Substitutions in an antibody Fv against ribosomal protein uL23

The target was large ribosomal subunit protein uL23 from Latilactobacillus sakei subsp. sakei.

Target sequence: MEARDVILRPVVTESSMAAMDDKKYTFDVDVRANKTQVRYAIEEIFGVNVKNVNIMNVRGKLKRQGRYAGYTKKRRKAIVTLTADSKEIKIFED

Starting Fv, numbered sequentially along each chain: VH: QVQLVQSGAEVKKPGASVKVSCKASGYVFRFQLINWVRQAPGQGLEWMGEIQPYDGDTYYDEKFQGRVTMTRDTSISTAYMELSRLRSDDTAVYYCARSIIGRRSSMDYWGQGTTVTVSS VL: DIQMTQSPSFLSASVGDRVTITCRASQSISIYLAWYQQKPEKAPKRLIYKASKLASGVPSRFSGSGSGTEFTLTISSLQPEDFATYYCQQYYEHPKTFGQGTKLEIK

Modelled complex:
Amino acid sequence: MEARDVILRPVVTESSMAAMDDKKYTFDVDVRANKTQVRYAIEEIFGVNVKNVNIMNVRGKLKRQGRYAGYTKKRRKAIVTLTADSKEIKIFED
Amino acid sequence: QVQLVQSGAEVKKPGASVKVSCKASGYVFRFQLINWVRQAPGQGLEWMGEIQPYDGDTYYDEKFQGRVTMTRDTSISTAYMELSRLRSDDTAVYYCARSIIGRRSSMDYWGQGTTVTVSS
Amino acid sequence: DIQMTQSPSFLSASVGDRVTITCRASQSISIYLAWYQQKPEKAPKRLIYKASKLASGVPSRFSGSGSGTEFTLTISSLQPEDFATYYCQQYYEHPKTFGQGTKLEIK
């Protein structure tokens, strides 16, 4: 699985933005991705040094739009912790 | 080195449409927002809308609702803005500008601008 | 929509002067204000974001302050290359809106 297929998008919330002070970065990843695939993808895409990866599966949410209802797609999230001497991932800074 | 390179100048007649392109390089295109801003001759800056390239989601200023379409092609890192039913007061320089992901972000890198002239 | 009003519309000053440009929002925008510099026939360049944060590569003579509805851009010692039009912009909520601009001319 190519690196660009593993890392889908950054997750930008108040909590994920706060975690960046501790060199922790949150991404939506492919539902089939494992920790090793995420580590290699992040290091390849951003040129950083990964300390560890935590993976969470996020259940789809019920959505209603007028008379239509359905569940959103199942999500897989990864929290990537960088080593202390790694450079930062800058796509999250303004 | 982030760059946004826009398509060349256009001359159009009233009632026509124009499609301006904005090619991004130096960053992961699908991870950041693209804004479109215009500036009529001698006038200030006017925000038109934005697109989120990873899913194509858009927000348009109501002034342009129904006439503007913002799209992208992530395979070539390019955003597009199409404005239809052109009027003479649509004559302006059109800019694309990057902002970081998230609603509350300013525009850090700008394209060089595309002059669109609408005249009979 | 949030309206942004800049003051003054035109400003004439000498090299070395301290220059202040103000921007007022029609409702609170917290700190979500940016300042841009635009020279003739050029794209705008971001100077300040989050009301007071200096953008990368911008000289330290530029500074921003304010929160809520009132904001200022200050140039502590005006240089010849600071001839430009300056715009504030709120990005607290959609649609993102610009002030009308302040044209700075050097005497």
């Amino acid at each position: 699985m190519e690196a660009r297929d593993v890392i889908l998008r950054p997750v930008v919330t108040e909590s994920s933005m706060a975690a960046m002070d501790d060199k922790k970065y949150t991404f939506d990843v492919d539902v089939r991705a494992n920790k090793t695939q995420v580590r290699y993808a992040i290091e390849e895409i951003f040129g950083v040094n990964v300390k560890n990866v935590n993976i969470m599966n996020v259940r789809g949410k019920l959505k209603r739009q007028g008379r239509y209802a359905g569940y959103t797609k199942k999500r897989r999230k990864a929290i990537v912790t960088l080593t202390a001497d790694s450079k930062e991932i800058k796509i999250f800074e303004d | 080195q982030v760059q946004l390179v826009q398509s060349g100048a256009e001359v159009k007649k009233p009632g026509a449409s124009v499609k301006v392109s904005c090619k991004a390089s130096g960053y992961v295109f699908r991870f950041q927002l693209i804004n479109w801003v215009r500036q009529a001759p001698g006038q200030g800056l006017e925000w038109m809308g934005e697109i989120q390239p990873y899913d194509g989601d858009t927000y348009y200023d109501e002034k342009f609702q129904g006439r503007v379409t913002m799209t992208r092609d992530t395979s070539i890192s390019t955003a597009y803005m199409e404005l239809s039913r052109l009027r003479s007061d649509d004559t302006a320089v059109y800019y694309c500008a990057r902002s970081i992901i998230g609603r509350r972000s300013s525009m850090d890198y700008w394209g060089q601008g595309t002059t669109v002239t609408v005249s009979s | 929509d949030i309206q942004m009003t800049q003051s003054p519309s035109f400003l004439s000053a000498s090299v070395g002067d301290r220059v202040t440009i103000t921007c007022r929002a029609s409702q609170s925008i917290s700190i979500y204000l940016a300042w841009y510099q635009q020279k003739p026939e050029k794209a705008p360049k971001r100077l300040i974001y989050k009301a007071s944060k200096l953008a990368s590569g911008v000289p330290s003579r530029f500074s921003g302050s304010g929160s809520g509805t009132e904001f200022t851009l200050t140039i502590s010692s005006l240089q010849p290359e600071d001839f430009a039009t300056y715009y504030c912009q709120q990005y607290y909520e959609h649609p993102k809106t610009f002030g009308q601009g302040t044209k700075l001319e050097i005497k």

All structures and outcomes described here were computed from predicted models of the binding interface, and none was measured.

Mutant 1. Heavy-chain F31->I in CDR-H1 and I101->F in CDR-H3 together gave a poorer predicted binder than the starting design. One substitution removed an aromatic ring and the other added one, leaving both sites hydrophobic. Neither the start nor the mutant could be placed reliably on the target, so no contacts explained the difference. The start remained the running best.

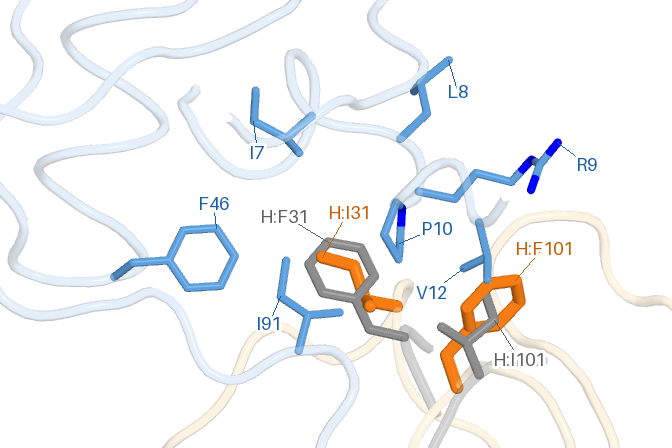
Heavy-chain F31->I and I101->F are shown with old side chains in gray, new ones in orange and target residues, including R9, P10, F46 and I91, in blue. The close-ups each come from a single predicted structure, whose polar contacts are dashed; the text counts only contacts that most of the models share.

Mutant 2. With heavy-chain Q32->F in CDR-H1 and I100->D in CDR-H3, the Fv was a poorer predicted binder. A polar amide became a hydrophobic ring, and a hydrophobic side chain became an acid. The binding geometry was still uncertain, and the effects of the two substitutions could not be separated.

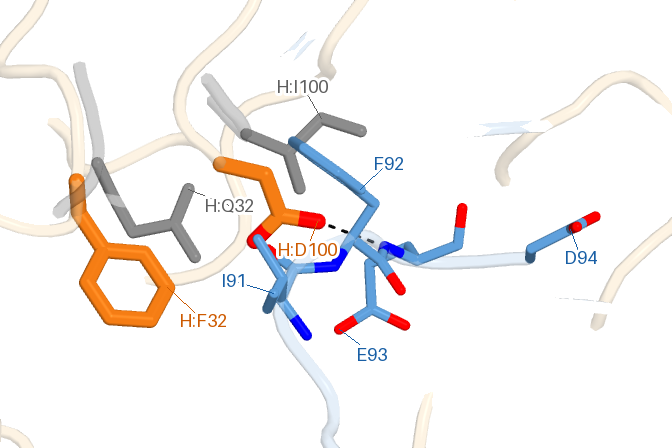
Heavy-chain Q32->F and I100->D appear with target I91, F92, E93 and D94.

Mutant 3. On its own, heavy-chain F31->L made a poorer predicted binder. Leucine kept this CDR-H1 position hydrophobic but lacked the broad, flat face of phenylalanine. Both aliphatic replacements had now appeared in poorer mutants, which suggested a preference for the ring, although there was no dependable model of the complex to show why.

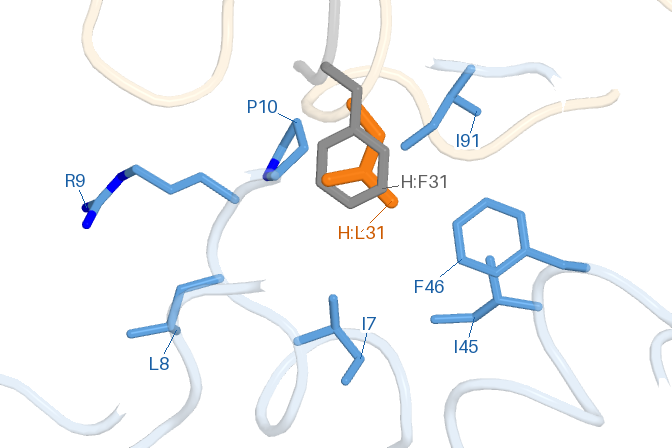
Heavy-chain F31->L is drawn with target residues including R9, P10, I45, F46 and I91.

Mutant 4. Pairing heavy-chain I101->G with S106->I, both in CDR-H3, produced a poorer predicted binder. Glycine generally loosens a loop, while isoleucine in place of serine adds bulk and removes a hydroxyl. With the antibody's placement unresolved, it was unclear which change mattered. Neither was kept.

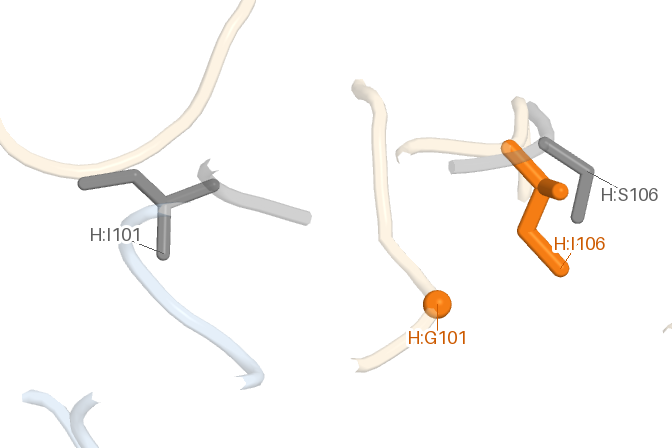
Heavy-chain I101->G and S106->I are shown with the old binder laid onto the new pose and no target residue near enough to draw.

Mutant 5. Heavy-chain I100->R in CDR-H3 yielded a far better predicted binder and became the running best. The Fv now took up a defined position on the target. The arginine hydrogen-bonded to the backbone of target K90 and F92 and lay along target K90, I91, F92 and E93. Arginine combines a long stem for packing with a positive tip that donates hydrogen bonds, which isoleucine's side chain cannot do. That probably suited the target's C-terminal stretch, with its accessible backbone and acidic end. The aspartate in mutant 2 would have offered the opposite charge, though it was not tested alone.

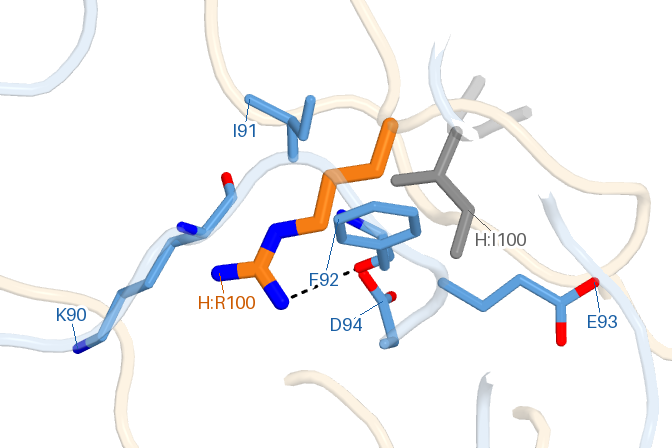
Heavy-chain I100->R is shown beside target K90, I91, F92, E93 and D94.

Mutant 6. Adding heavy-chain R30->T in CDR-H1 and I101->L in CDR-H3 left a far poorer predicted binder. In the running best, heavy-chain R30 hydrogen-bonded to the backbone of target R4, I7 and L8. Heavy-chain I101 rested against target P10, V12 and F92, while its backbone paired with that of target I91 and E93. The mutant had no reliable placement. Either substitution could have been responsible, since one shortened a hydrogen-bond donor and the other reshaped a packed side chain.

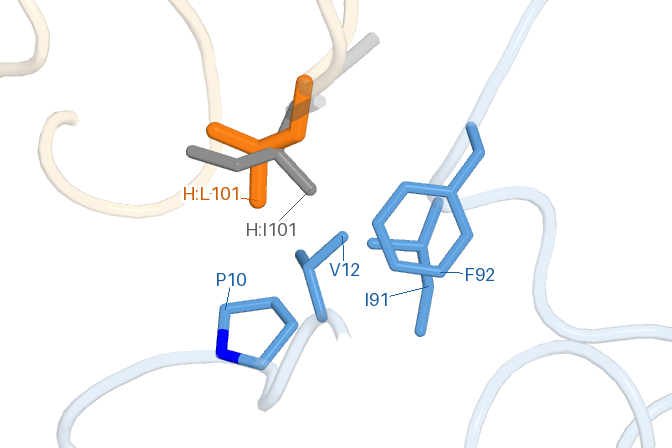
Heavy-chain I101->L appears among target P10, V12, I91 and F92.

Mutant 7. The mutant carrying light-chain Y91->L in CDR-L3 was a poorer predicted binder. The tyrosine had both leaned on target D94, the last residue of the chain, and hydrogen-bonded to it. With leucine, the arrangement of the complex became uncertain. A purely hydrocarbon side chain was probably a weak replacement for a hydroxyl-bearing ring beside this acidic residue.

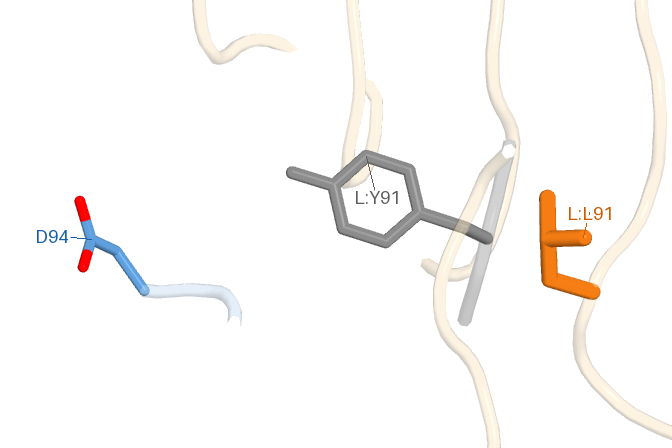
Light-chain Y91->L is shown next to target D94.

Mutant 8. Heavy-chain S105->H in CDR-H3 resulted in a much poorer predicted binder. The serine had only grazed target E93 and D94, yet the histidine mutant lacked a well-defined binding mode. Such slight contacts did not explain so large a loss. The ring may have crowded its neighbors or altered the shape of the loop.

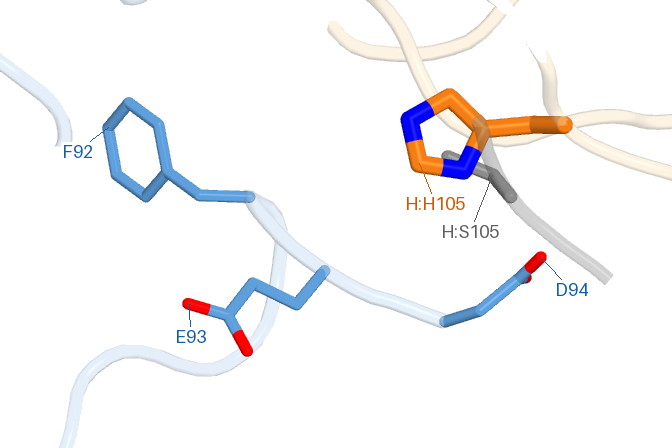
Heavy-chain S105->H is drawn with target F92, E93 and D94.

Mutant 9. Two CDR-H3 substitutions, heavy-chain R103->L and S106->A, made the Fv a poorer predicted binder. Heavy-chain position 103 exchanged a backbone hydrogen bond to target E93 for packing against target M17. Heavy-chain S106 had bonded to target D94 through both backbone and hydroxyl, whereas the alanine bonded through its backbone to target E93. Light-chain R46 gained a salt bridge to that same glutamate, and light-chain Y49 packed against it. Meanwhile, heavy-chain F31 lost its packing with target I91, heavy-chain I101 its backbone bond to that residue, and heavy-chain R100 its packing with target K90. The target's tail seemed to have shifted, and the new contacts apparently did not make up for the old ones.

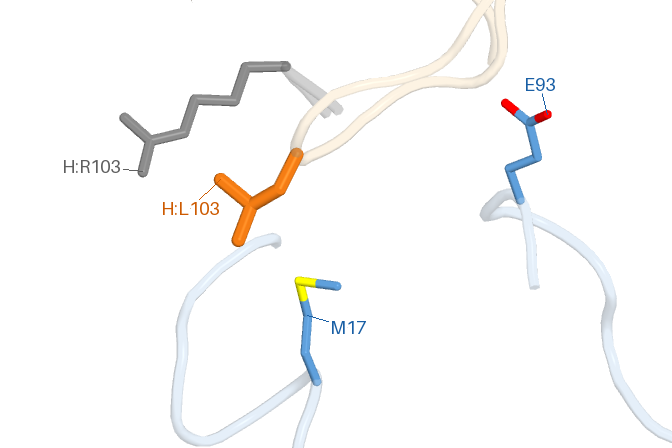
Heavy-chain R103->L appears with target M17 and E93.

Mutant 10. After the single substitution heavy-chain I101->W, the design was a far poorer predicted binder. Isoleucine had fitted against target P10, V12 and F92 while its backbone paired with the target's tail. No trustworthy placement emerged with tryptophan. Its large ring system may not have fitted that space, and the earlier leucine mutant was also consistent with shape mattering beyond hydrophobicity.

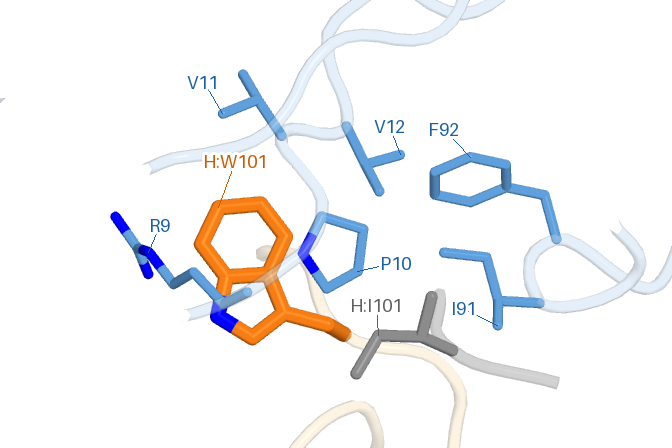
Heavy-chain I101->W is shown with target R9, P10, V11, V12, I91 and F92.

Mutant 11. The reversion heavy-chain R100->I, combined with heavy-chain I101->L, gave a far poorer predicted binder. It removed the arginine that bonded to the backbone of target K90 and F92 and changed the branching of the side chain against target P10 and V12. The complex again became ill-defined. Mutant 5 made the loss of arginine a likely cause, but the leucine could have contributed.

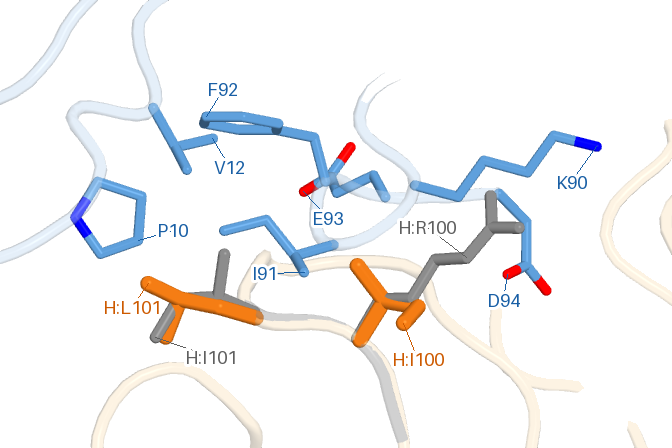
Heavy-chain R100->I and I101->L are laid onto the earlier design's pose, with target P10, V12 and K90 through D94.

Mutant 12. Heavy-chain R104->G and S106->R in CDR-H3 turned the running best into a much poorer predicted binder. Both original residues had held target D94, the arginine by a bond between backbones and the serine through its backbone and hydroxyl. The mutant could not be positioned with confidence. Glycine may have loosened the loop, or the new arginine may have been too long for the serine's place. Putting a positive charge beside an acid was not enough in this pair.

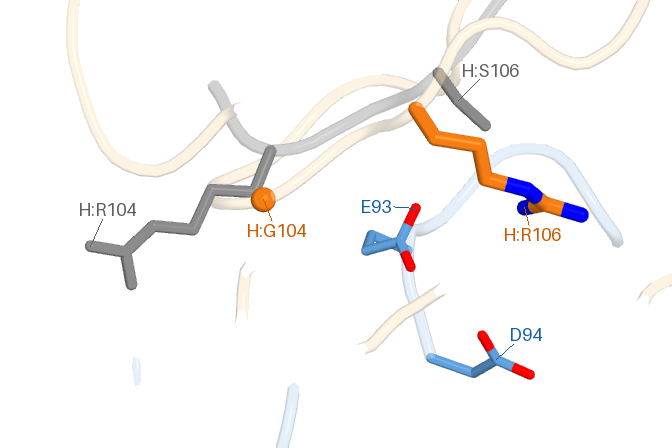
Heavy-chain R104->G and S106->R are drawn beside target E93 and D94.

Mutant 13. Light-chain K50->H in CDR-L2 led to a far poorer predicted binder. The lysine had lain against target D94 and hydrogen-bonded to its backbone, while the histidine mutant had no dependable orientation on the target. Histidine is shorter and mostly uncharged at neutral pH, so it probably lacked the reach or the charge that suited the acidic terminus.

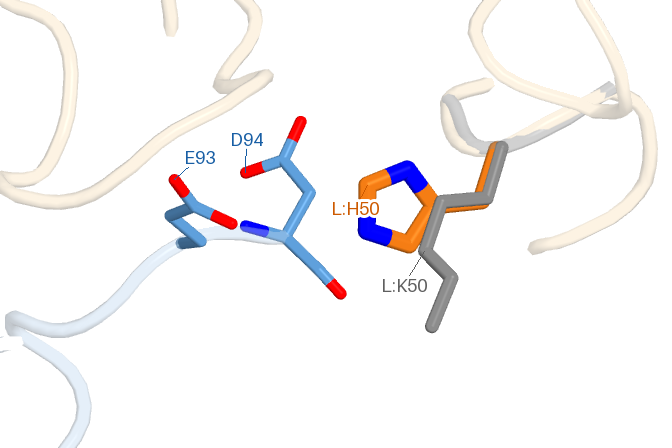
Light-chain K50->H is laid onto the earlier design's pose, with target E93 and D94.

Mutant 14. With heavy-chain Q32->Y in CDR-H1, the Fv was a better predicted binder, and this substitution joined heavy-chain I100->R in the running best. Glutamine and tyrosine both packed against target I91, but the ring plausibly gave that hydrophobic side chain a better-matched surface. Heavy-chain R100 stopped packing against target K90 and I91, and heavy-chain I101 against target V12. The design improved despite those losses, so the quality of a contact may have mattered more than the number of neighbors.

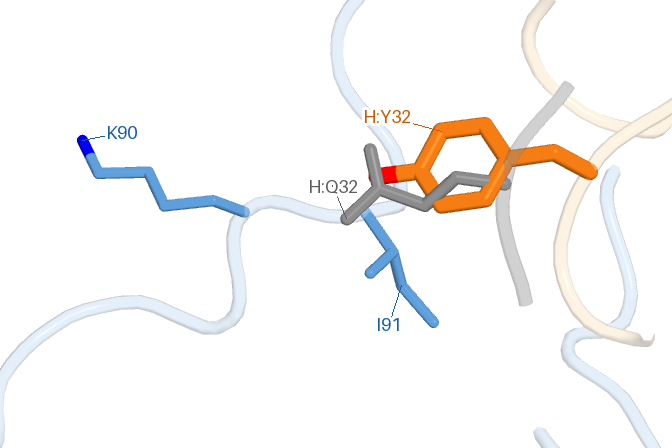
Heavy-chain Q32->Y appears beside target K90 and I91.

Mutant 15. Heavy-chain Q52->E in CDR-H2 and light-chain Y49->L in the framework produced a better predicted binder, and both were carried forward. The glutamine had hydrogen-bonded to target R9. Glutamate, similar in size but negative, packed against that arginine and formed a salt bridge with it, and heavy-chain D55 gained a salt bridge to it too. Light-chain L49 kept the packing against target D94 that tyrosine had provided. Charge pairing around target R9 was a plausible source of the gain, but neither substitution was tested alone.

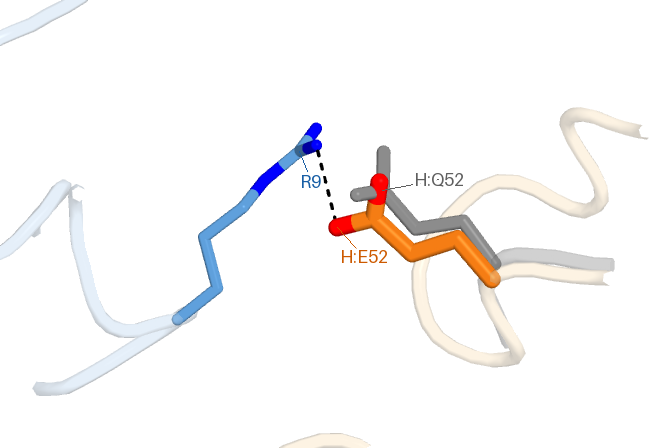
Heavy-chain Q52->E is shown with target R9.

Mutant 16. Combining heavy-chain Y54->F in CDR-H2 with S105->N in CDR-H3 made a far poorer predicted binder. Phenylalanine still lay against target L8 and R9, while asparagine lost the serine's faint touch on target D94. Heavy-chain R100 gave up packing with target F92 and gained a bond to the backbone of target K90 and a salt bridge to target D94. Light-chain Y91 lost its hydrogen bond to target D94, and heavy-chain R30 gained packing with target L8. The rearrangement around the tail, together with mutant 8, cast suspicion on replacing the small serine, though the missing tyrosine hydroxyl could also have mattered.

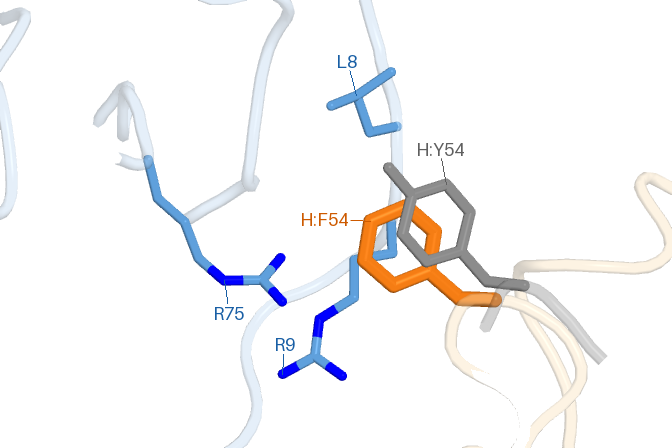
Heavy-chain Y54->F is drawn with target L8, R9 and R75.

Mutant 17. Heavy-chain R30->T alone gave a predicted binder about equal to the running best, which stayed as it was. The arginine's hydrogen bonds to the backbone of target R4, I7 and L8 gave way to marginal contact with target L8 and R9. Those bonds apparently added little, perhaps because water could replace them. This pointed toward heavy-chain I101->L as the trouble in mutant 6, although the surrounding design had changed since then.

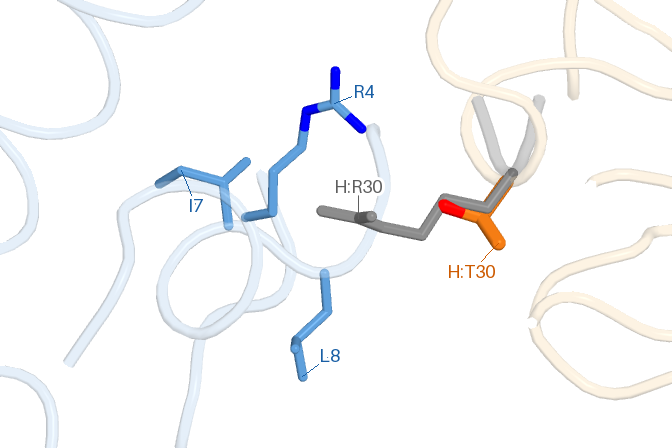
Heavy-chain R30->T appears with target R4, I7 and L8.

Mutant 18. The Fv with heavy-chain S105->R and light-chain Y91->N was a poorer predicted binder. Where serine had brushed target D94, the new arginine hydrogen-bonded to the backbone of target F92. The shorter asparagine lost the tyrosine's bond to target D94 and found no lasting partner on the target. Heavy-chain R100 again stopped packing against target F92, gaining a bond to the backbone of target E93 and a salt bridge to target D94, whose backbone also bonded to light-chain K53. As in mutant 7, losing the tyrosine may have been costly, but the two substitutions were not separated.

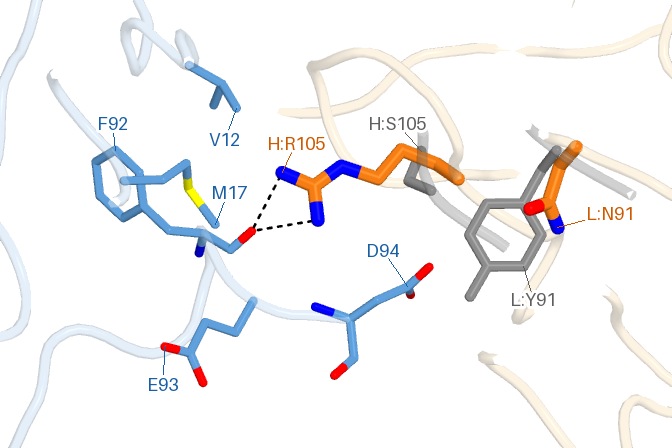
Heavy-chain S105->R and light-chain Y91->N are shown with target V12, M17, F92, E93 and D94.

The best design overall was mutant 15, carrying heavy-chain Q32->Y, Q52->E and I100->R and light-chain Y49->L. It was a far better predicted binder than the start, and its interface was modelled with moderate confidence.

Final sequence: VH: QVQLVQSGAEVKKPGASVKVSCKASGYVFRFYLINWVRQAPGQGLEWMGEIEPYDGDTYYDEKFQGRVTMTRDTSISTAYMELSRLRSDDTAVYYCARSRIGRRSSMDYWGQGTTVTVSS VL: DIQMTQSPSFLSASVGDRVTITCRASQSISIYLAWYQQKPEKAPKRLILKASKLASGVPSRFSGSGSGTEFTLTISSLQPEDFATYYCQQYYEHPKTFGQGTKLEIK

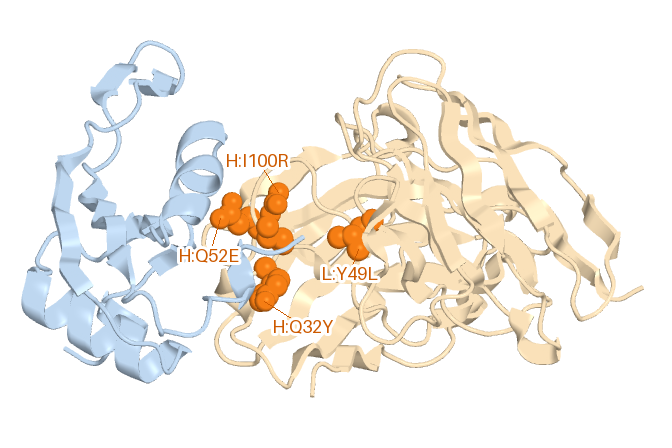
The whole final complex is shown with the target in pale blue, the binder in pale orange and the side chains that differ from the start as orange spheres.

Against this target, the predictions favored a binder that held the acidic C-terminal tail. The clearest preference was for arginine at heavy-chain position 100, which in the final model lay along target F92, E93 and D94. Target D94 was met by hydrogen-bond donors and positive charge from heavy-chain S106 and light-chain Y91 and R46, with light-chain L49 packed alongside. Lysine was also strongly preferred to histidine at light-chain position 50.

Beside the tail, the predictions favored hydrophobic cover for target P10, F46 and I91, supplied by aromatic heavy-chain F31 and Y32 and branched heavy-chain I101. Target R9 appeared to suit acidic partners, heavy-chain E52 and D55, with the ring of heavy-chain Y54 against it and target L8. Heavy-chain position 30 accepted either arginine or threonine.

The predictions argued against tryptophan at heavy-chain position 101, histidine at heavy-chain position 105 and the loss of light-chain Y91. Every other mutant that replaced heavy-chain I101, S105 or S106 was also a poorer predicted binder, though each carried a second substitution. New salt bridges to the tail did not rescue mutants that disturbed its existing packing and hydrogen bonds.